Scientist: How does a nanobody grip a patch where aliphatic side chains and prolines lie among acids, a lysine and a histidine? That is the problem at this site on UDP-glucose 4-epimerase from Bacillales.

Target sequence: MPIDEDHPQLPEESYGLSKIVNEKTADMMHERTGMQVVSMRLGNVISPEMYERFPSFIHDPEQRKTILWSYIDTRDAATAYRLAVETDGLGSVALNIGADDTSMDIESKTLMETIYPEVTDFRKELTGYESLLNNEKAKKLLNWQPVHKWRDNVKL

Starting nanobody: QVQLVESGGGLVQAGGSLRLSCAASGRKVILSPLGWFRQAPGKERESVAAIVYSGSLIHYADSVKGRFTISRDNSKNTVYLQMNSLKPEDTAVYYCAAGRSSDLGDIEEYRYWGQGTQVTVSS

Here is the predicted structure of the unmutated complex.
Amino acid sequence: MPIDEDHPQLPEESYGLSKIVNEKTADMMHERTGMQVVSMRLGNVISPEMYERFPSFIHDPEQRKTILWSYIDTRDAATAYRLAVETDGLGSVALNIGADDTSMDIESKTLMETIYPEVTDFRKELTGYESLLNNEKAKKLLNWQPVHKWRDNVKL
Amino acid sequence: QVQLVESGGGLVQAGGSLRLSCAASGRKVILSPLGWFRQAPGKERESVAAIVYSGSLIHYADSVKGRFTISRDNSKNTVYLQMNSLKPEDTAVYYCAAGRSSDLGDIEEYRYWGQGTQVTVSS
Repeated sequence: MPIDEDHPQLPEESYGLSKIVNEKTADMMHERTGMQVVSMRLGNVISPEMYERFPSFIHDPEQRKTILWSYIDTRDAATAYRLAVETDGLGSVALNIGADDTSMDIESKTLMETIYPEVTDFRKELTGYESLLNNEKAKKLLNWQPVHKWRDNVKL
Repeated sequence: QVQLVESGGGLVQAGGSLRLSCAASGRKVILSPLGWFRQAPGKERESVAAIVYSGSLIHYADSVKGRFTISRDNSKNTVYLQMNSLKPEDTAVYYCAAGRSSDLGDIEEYRYWGQGTQVTVSS
């Protein structure tokens, strides 16, 4: 943790299976045609009006635990999509597109220790409210950075 | 398994102080907002005070502001209600509850409840 793009995707639900099939299809299309394909792995997608719903889940760690409490503002996602179209030389690649923080008002270390105590494989020390979805590949390859945080859009 | 256990209730004279404690256990509640509610004889249960896990948001009912202080010790999974300047109208059963949202005073947002502890303030 955080989870990067090399983490195995488990097809335990129909959505997860759909993502695995889509990414393997993208790899195959690139190998056959040379076409660039960027597969975007989004956190919980949040439009500006959806921030009003955050009070209903930011204190309940059982909600959204299966996506590690990840989120992405629609505007930051849109910027990532634009940069993916504009950037050459990517081949077929999957990118985690998420905010730099979790959607929770509980520290990331506390979340993991309480909700997923069996997870001990930390790639770095968890600090503050940092995201558990690693977005560094997208930042590097797209020269992209998420700029919208829920804490700036929701009064506590 | 969820458990909320109140303690610290009792009989006290008007103007006195009591400190209530609520020990929380269970994964579903130890990170939740924790609150105190009370029910006087013949009255509906009402919000008293509540605090989220991080401490970033605190709620007090208007009737207790300035007299009661809520705090929590997350290392002990315990929430406290320090009640000062007690009045006979504070007489009630006090319940600890665990909620799920930032609407800290909304009783409908609380799913887990303790058994309650009696506070009696004599004149």

Colleague: It has to cover the nonpolar surface while leaving polar groups a partner or access to water. All structures and outcomes here are computed, not measured. Numbering runs sequentially along each chain, without an antibody scheme.

Scientist: Take the binder changes Arg27→Tyr in CDR1 and Ser54→Gly in CDR2. Arg27 forms a salt bridge with target Glu62, near Lys65, and rests on Thr114 and Ile115. Ser54 hydrogen-bonds to target Asp105. How would you categorise this round?

Colleague: Affinity-reducing, by prediction, with no reliable binding arrangement. Each change removes a partner for a target acid, which may be the cost. The starting design remains the baseline, the best so far, on which each round builds.

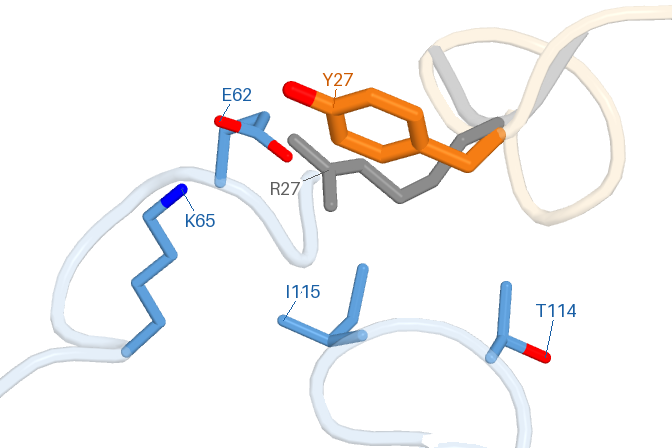
Arg27→Tyr, with the old side chain in gray, the new in orange, and target Glu62, Lys65, Thr114 and Ile115 in blue. Only one of the repeated predictions is pictured each time, with dashes for its possible hydrogen bonds; some don't hold up in repeat predictions, and the text doesn't count them.

Scientist: Consider Leu57→Met in CDR2 and Ser101→Gly in CDR3. Leu57 lies against target Leu156, while Ser101 grazes target Pro55, Ser56 and His59. A weaker or stronger partner?

Colleague: Stronger, the prediction suggests, and both changes enter the baseline. Met57 now meets target His59, and binder Ser102 settles against target Ser56. Arg27 loses its Glu62 salt bridge and Thr114 packing but escapes the like-charged Lys65. Flexible methionine and small glycine may let the loops fit better around His59.

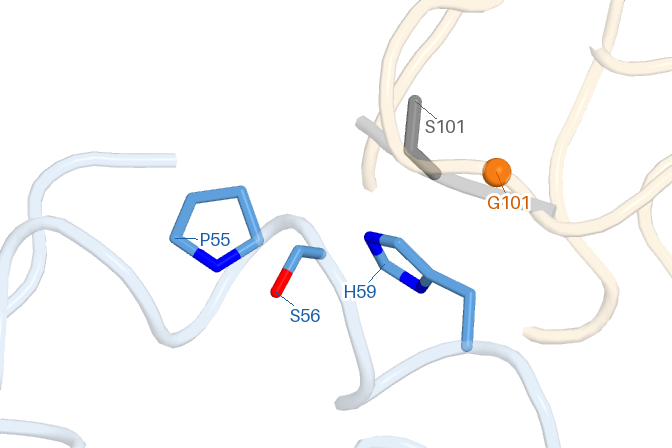
Ser101→Gly beside target Pro55, Ser56 and His59.

Scientist: Next come Ser54→Gln, at the Asp105 hydrogen bond, and Arg100→Asp, where CDR3 brushes target His59 and Asp60. Does the binder become less sticky?

Colleague: Yes, far less sticky in the model, and its placement is uncertain. Glutamine may be too long for serine's bond, and aspartate could repel Asp60.

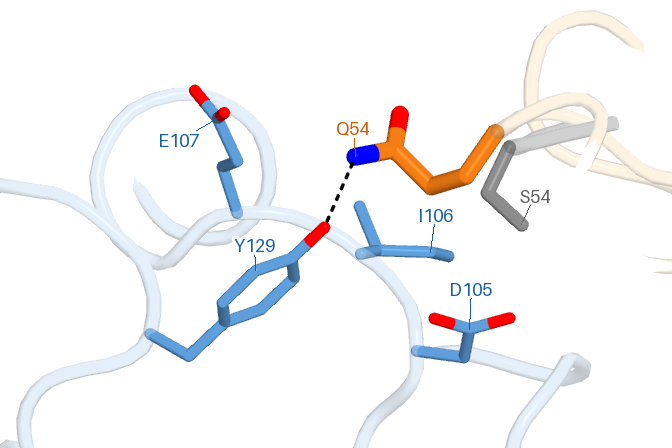
Ser54→Gln near target Asp105, Ile106, Glu107 and Tyr129.

Scientist: Ile30→Met alters a CDR1 residue resting on target Thr114, and Ser54→Phe replaces Asp105's partner. Does this bind more tightly than the baseline?

Colleague: No, predicted binding is much weaker, without a dependable structure. Phenylalanine cannot donate a hydrogen bond to the acid, a plausible cause, though methionine may contribute.

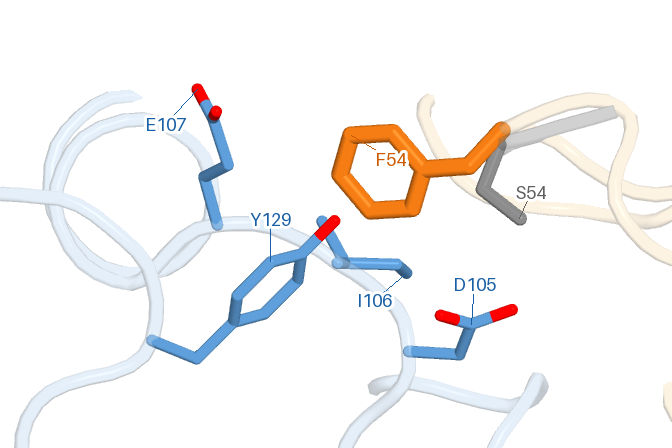
Ser54→Phe overlaid on the baseline pose, with target Asp105, Ile106, Glu107 and Tyr129.

Scientist: What is the verdict on Met57→Leu with Glu109→Asn? Met57 leans on target His59, while Glu109 in CDR3 has no lasting target contact.

Colleague: Looser, as modelled. Leu57 only skims His59 and Asn109 makes no stable contact. Binder Ser102 shifts from target Ser56 to Pro55, hydrogen-bonding to its backbone. Methionine's longer reach may suit the histidine, but the charge lost at 109 could also matter.

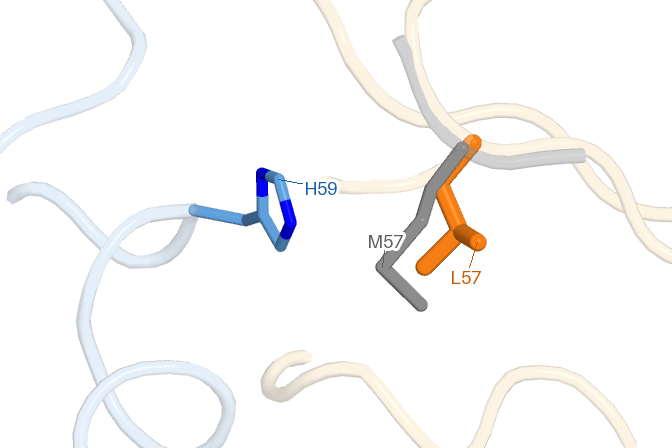
Met57→Leu beside target His59.

Scientist: Ser54→His replaces the hydroxyl bonded to Asp105, and Gly101→Tyr adds a ring where glycine lightly touches target Pro55 and His59. The predicted consequence?

Colleague: Decline, and a large one. No trustworthy complex emerges, so I can only infer that rings crowd one or both positions.

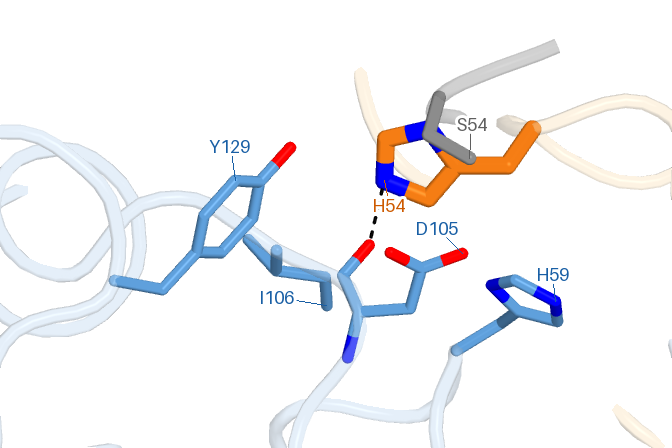
Ser54→His with target His59, Asp105, Ile106 and Tyr129.

Scientist: Categorise Arg27→Gln with Ser102→Leu. In this baseline Arg27 just reaches target Thr114, Ile115 and Pro117, and Ser102 sits against target Ser56.

Colleague: Strongly affinity-reducing in the prediction, with the new contacts unresolved. Leucine may be too bulky for that small polar neighbour, though its effect cannot be separated from losing arginine.

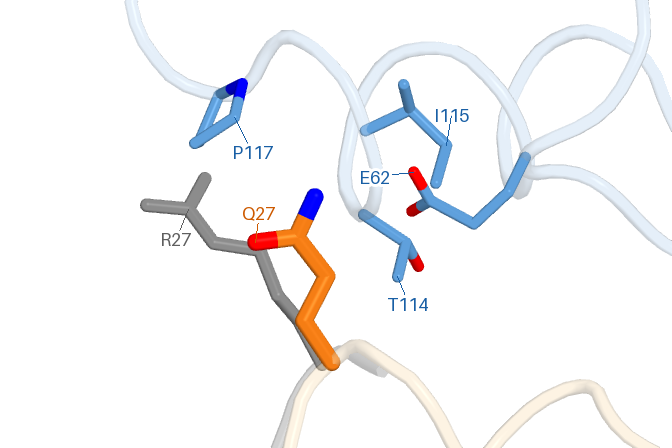
Arg27→Gln near target Glu62, Thr114, Ile115 and Pro117.

Scientist: Suppose Arg27→Tyr, at those same light contacts, accompanies Ser54→Tyr, opposite Asp105. Weaker or stronger?

Colleague: Much weaker, it appears from the model, which cannot place the binder reliably. Tyrosine has a hydroxyl, but probably holds it too far out to stand in for serine's.

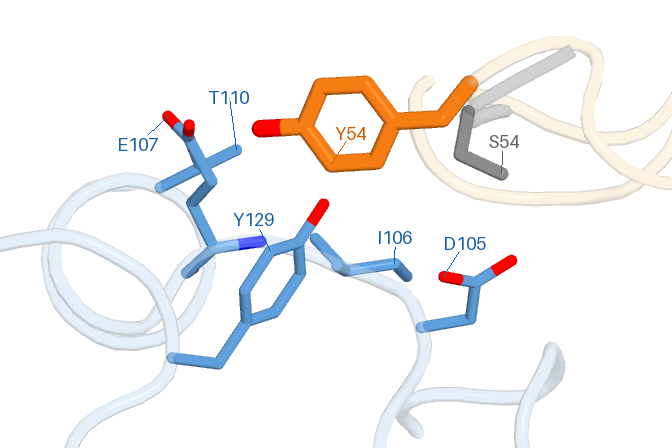
Ser54→Tyr overlaid on the baseline pose, with target Asp105, Ile106, Glu107, Thr110 and Tyr129.

Scientist: Now Leu31→Tyr and Arg100→Lys. Leu31 in CDR1 nestles among target Pro61, Ile106, Thr110, Leu111, Thr114 and Ile115, while Arg100 grazes His59 and Asp60. Is the binder less sticky?

Colleague: Yes, it is expected to be far less sticky, and no clear binding mode appears. Leucine's largely nonpolar hollow may lack room for a ring with a polar tip.

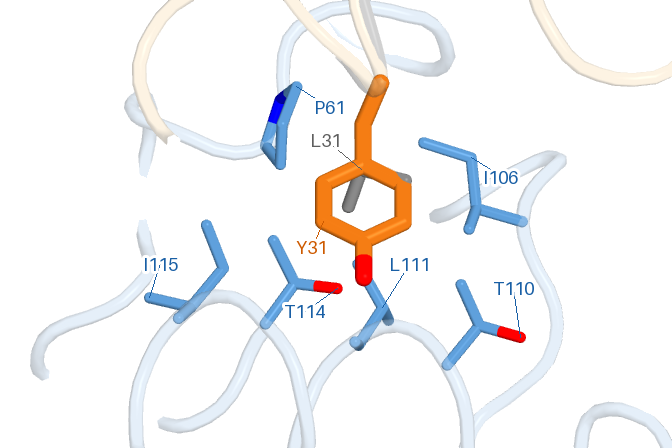
Leu31→Tyr overlaid on the baseline pose, among target Pro61, Ile106, Thr110, Leu111, Thr114 and Ile115.

Scientist: Tyr53→Val and Met57→His both fall in CDR2. Tyr53 covers target Ile106 and Thr110, and Met57 contacts His59. Tighter than the baseline?

Colleague: No, computed binding is far weaker and the geometry doubtful. Valine may be too short to cover what the ring does, and histidine may fit less readily than pliable methionine.

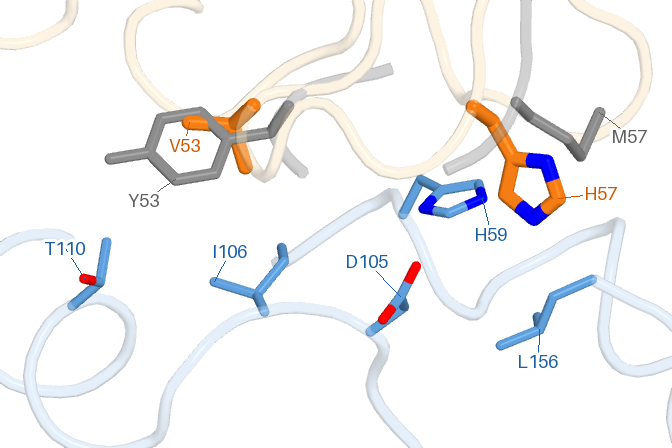
Tyr53→Val and Met57→His with target His59, Asp105, Ile106, Thr110 and Leu156.

Scientist: Your verdict on Leu31→Phe, in the hollow between target Pro61 and Thr114, plus Ser102→Leu, against target Ser56?

Colleague: Much looser, by prediction, with no settled arrangement. Both add nonpolar bulk, so shape probably matters more than greasiness here. Leu102 also appears in an earlier losing pair, so I cannot single out phenylalanine.

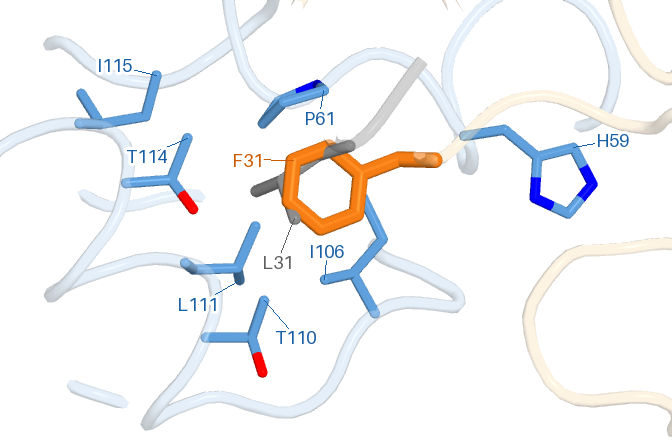
Leu31→Phe among target His59, Pro61, Ile106, Thr110, Leu111, Thr114 and Ile115.

Scientist: Gly101→Ser restores a side chain where glycine skims target Pro55 and His59, and Glu109→Asp shortens a residue with no regular target partner. One word?

Colleague: Decline, predicted to be steep. Yet Ser101 hydrogen-bonds to the backbone of target Pro55 and Ser56 and presses on His59, while Arg27 gains packing against Pro117. Asp109 still has no partner. The contacts do not explain this loss.

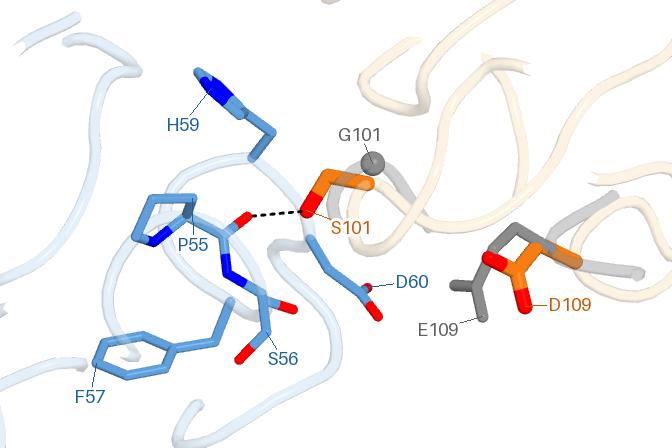
Gly101→Ser and Glu109→Asp with target Pro55, Ser56, Phe57, His59 and Asp60.

Scientist: Which category fits Ser54→Thr, at the bond to Asp105, together with Arg100→Leu, at the fringe of His59 and Asp60?

Colleague: Sharply affinity-reducing, as computed, with no credible pose. Threonine keeps a hydroxyl, but its methyl might disturb the bond's geometry. Removing positive charge near Asp60 could equally be responsible.

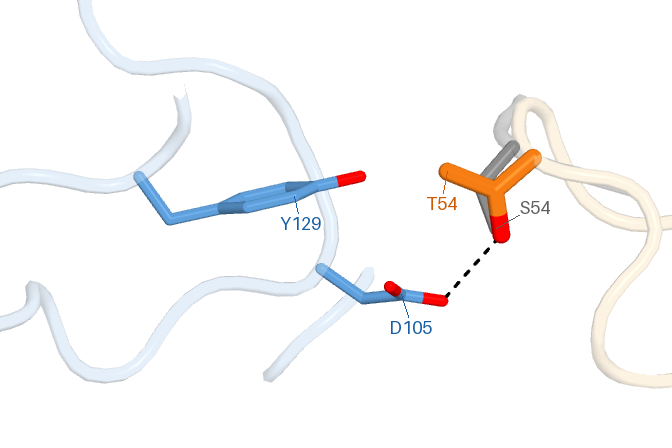
Ser54→Thr beside target Asp105 and Tyr129.

Scientist: Try Ile30→Tyr with Arg100→Gln. The isoleucine rests on target Thr114, and the arginine brushes His59 and Asp60. A weaker or stronger partner?

Colleague: Far weaker, the model suggests, and the interface is undefined. Tyrosine might crowd Thr114, and position 100 again loses a charge that may complement Asp60.

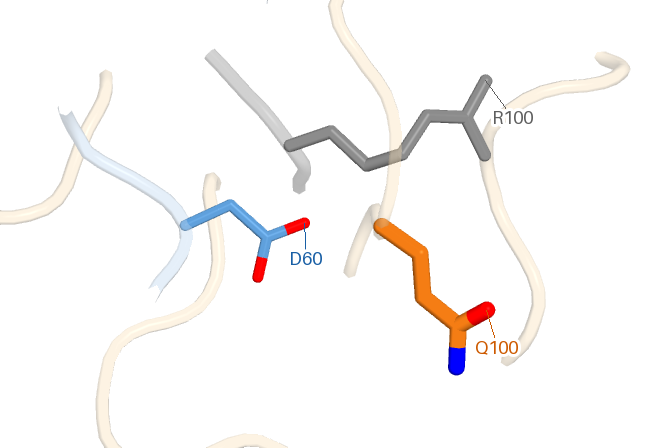
Arg100→Gln near target Asp60.

Scientist: What about Arg100→Lys and Arg111→Lys, both in CDR3? The former arginine has those glancing contacts, and the latter has no persistent one. Less sticky?

Colleague: No, it is predicted to be stickier, and both lysines join the baseline. Lys100 still grazes His59 and Asp60, and Lys111 remains unengaged, so the contacts leave the gain unexplained. Since Lys100 is tolerated here, Leu31→Tyr looks the likelier culprit in their shared round.

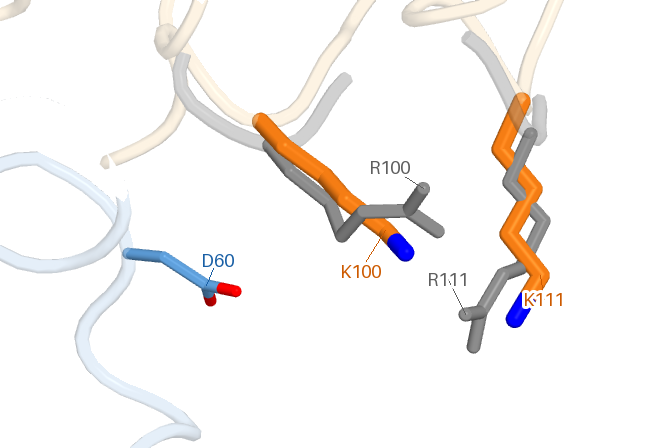
Arg100→Lys and Arg111→Lys, shown with target Asp60.

Scientist: Arg27 now lies against target Thr114, and Val52 in CDR2 against target His59. Do Arg27→Phe and Val52→Gln bind more tightly than this baseline?

Colleague: No, modelled binding is much weaker, with no convincing placement. Glutamine may spoil a compact nonpolar contact with the histidine ring, and phenylalanine lacks arginine's flexibility and charge.

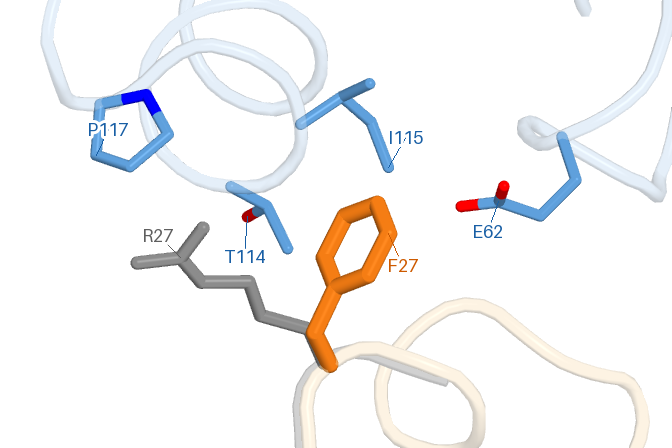
Arg27→Phe overlaid on the baseline pose, with target Glu62, Thr114, Ile115 and Pro117.

Scientist: Give a verdict on Arg27→Asn with Leu31→Asp. Both old residues contact target Thr114, and Leu31 also meets Pro61, Ile106 and Thr110.

Colleague: Far looser in the prediction, with contacts too uncertain to read. Burying a carboxylate in that hollow would probably cost its hydration with little in return, and asparagine may add to the loss.

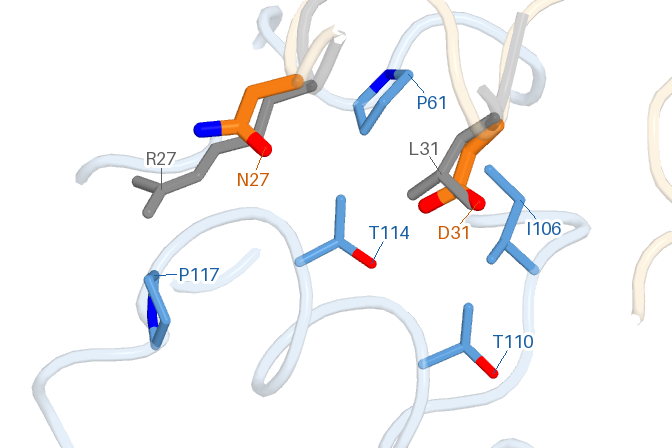
Leu31→Asp and Arg27→Asn overlaid on the baseline pose, with target Pro61, Ile106, Thr110, Thr114 and Pro117.

Scientist: Lys28→Tyr changes a CDR1 residue with no consistent target contact, and Tyr53→Phe removes the hydroxyl from the ring on Ile106 and Thr110. In a word?

Colleague: Improvement, as predicted, and both changes stay. Tyr28 lies against target Pro61, Glu62, Lys65 and Ile115 and hydrogen-bonds to Lys65. Phe53 keeps the ring's contacts, while Leu31 trades Thr110 for Ile115. The added surface at 28 is a plausible reason, although neither change is tested alone.

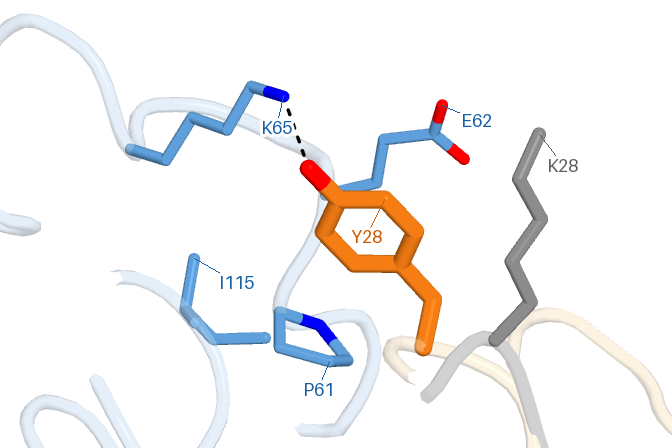
Lys28→Tyr with target Pro61, Glu62, Lys65 and Ile115.

Scientist: Which design is best overall?

Colleague: This one, carrying Lys28→Tyr, Tyr53→Phe, Leu57→Met, Arg100→Lys, Ser101→Gly and Arg111→Lys. It is predicted to bind far better than the start, with moderate confidence in its interface.

Final sequence: QVQLVESGGGLVQAGGSLRLSCAASGRYVILSPLGWFRQAPGKERESVAAIVFSGSMIHYADSVKGRFTISRDNSKNTVYLQMNSLKPEDTAVYYCAAGKGSDLGDIEEYKYWGQGTQVTVSS

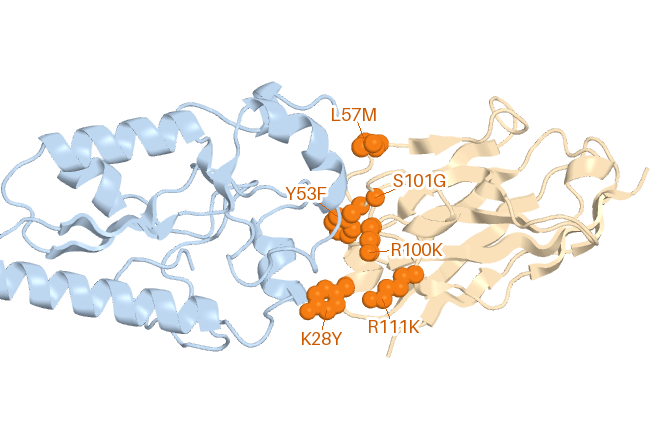
The whole final complex, with the target pale blue, the binder pale orange, and side chains that differ from the start as orange spheres.

Scientist: So what does this target want from a binder?

Colleague: Because the changes come in pairs, preferences at single positions are inferences. The predictions favor nonpolar cover over target Pro61, Ile106, Thr110, Thr114 and Ile115, supplied by aliphatic Ile30 and Leu31 and a ring at 53. Tyr28 extends that cover and offers a hydroxyl to target Lys65, while long, flexible Arg27 reaches the backbone of Ile115.

They also favor small hydroxyls, binder Ser54 and Ser56, facing target Asp105, and binder Pro33, Val52 and Met57 around target His59. In CDR3 they prefer a positive residue at 100, glycine at 101 and serine at 102. They argue against rings or charge at 31, extra bulk at 101 or 102, and replacing Arg27 or Ser54, even with a residue as close to serine as threonine.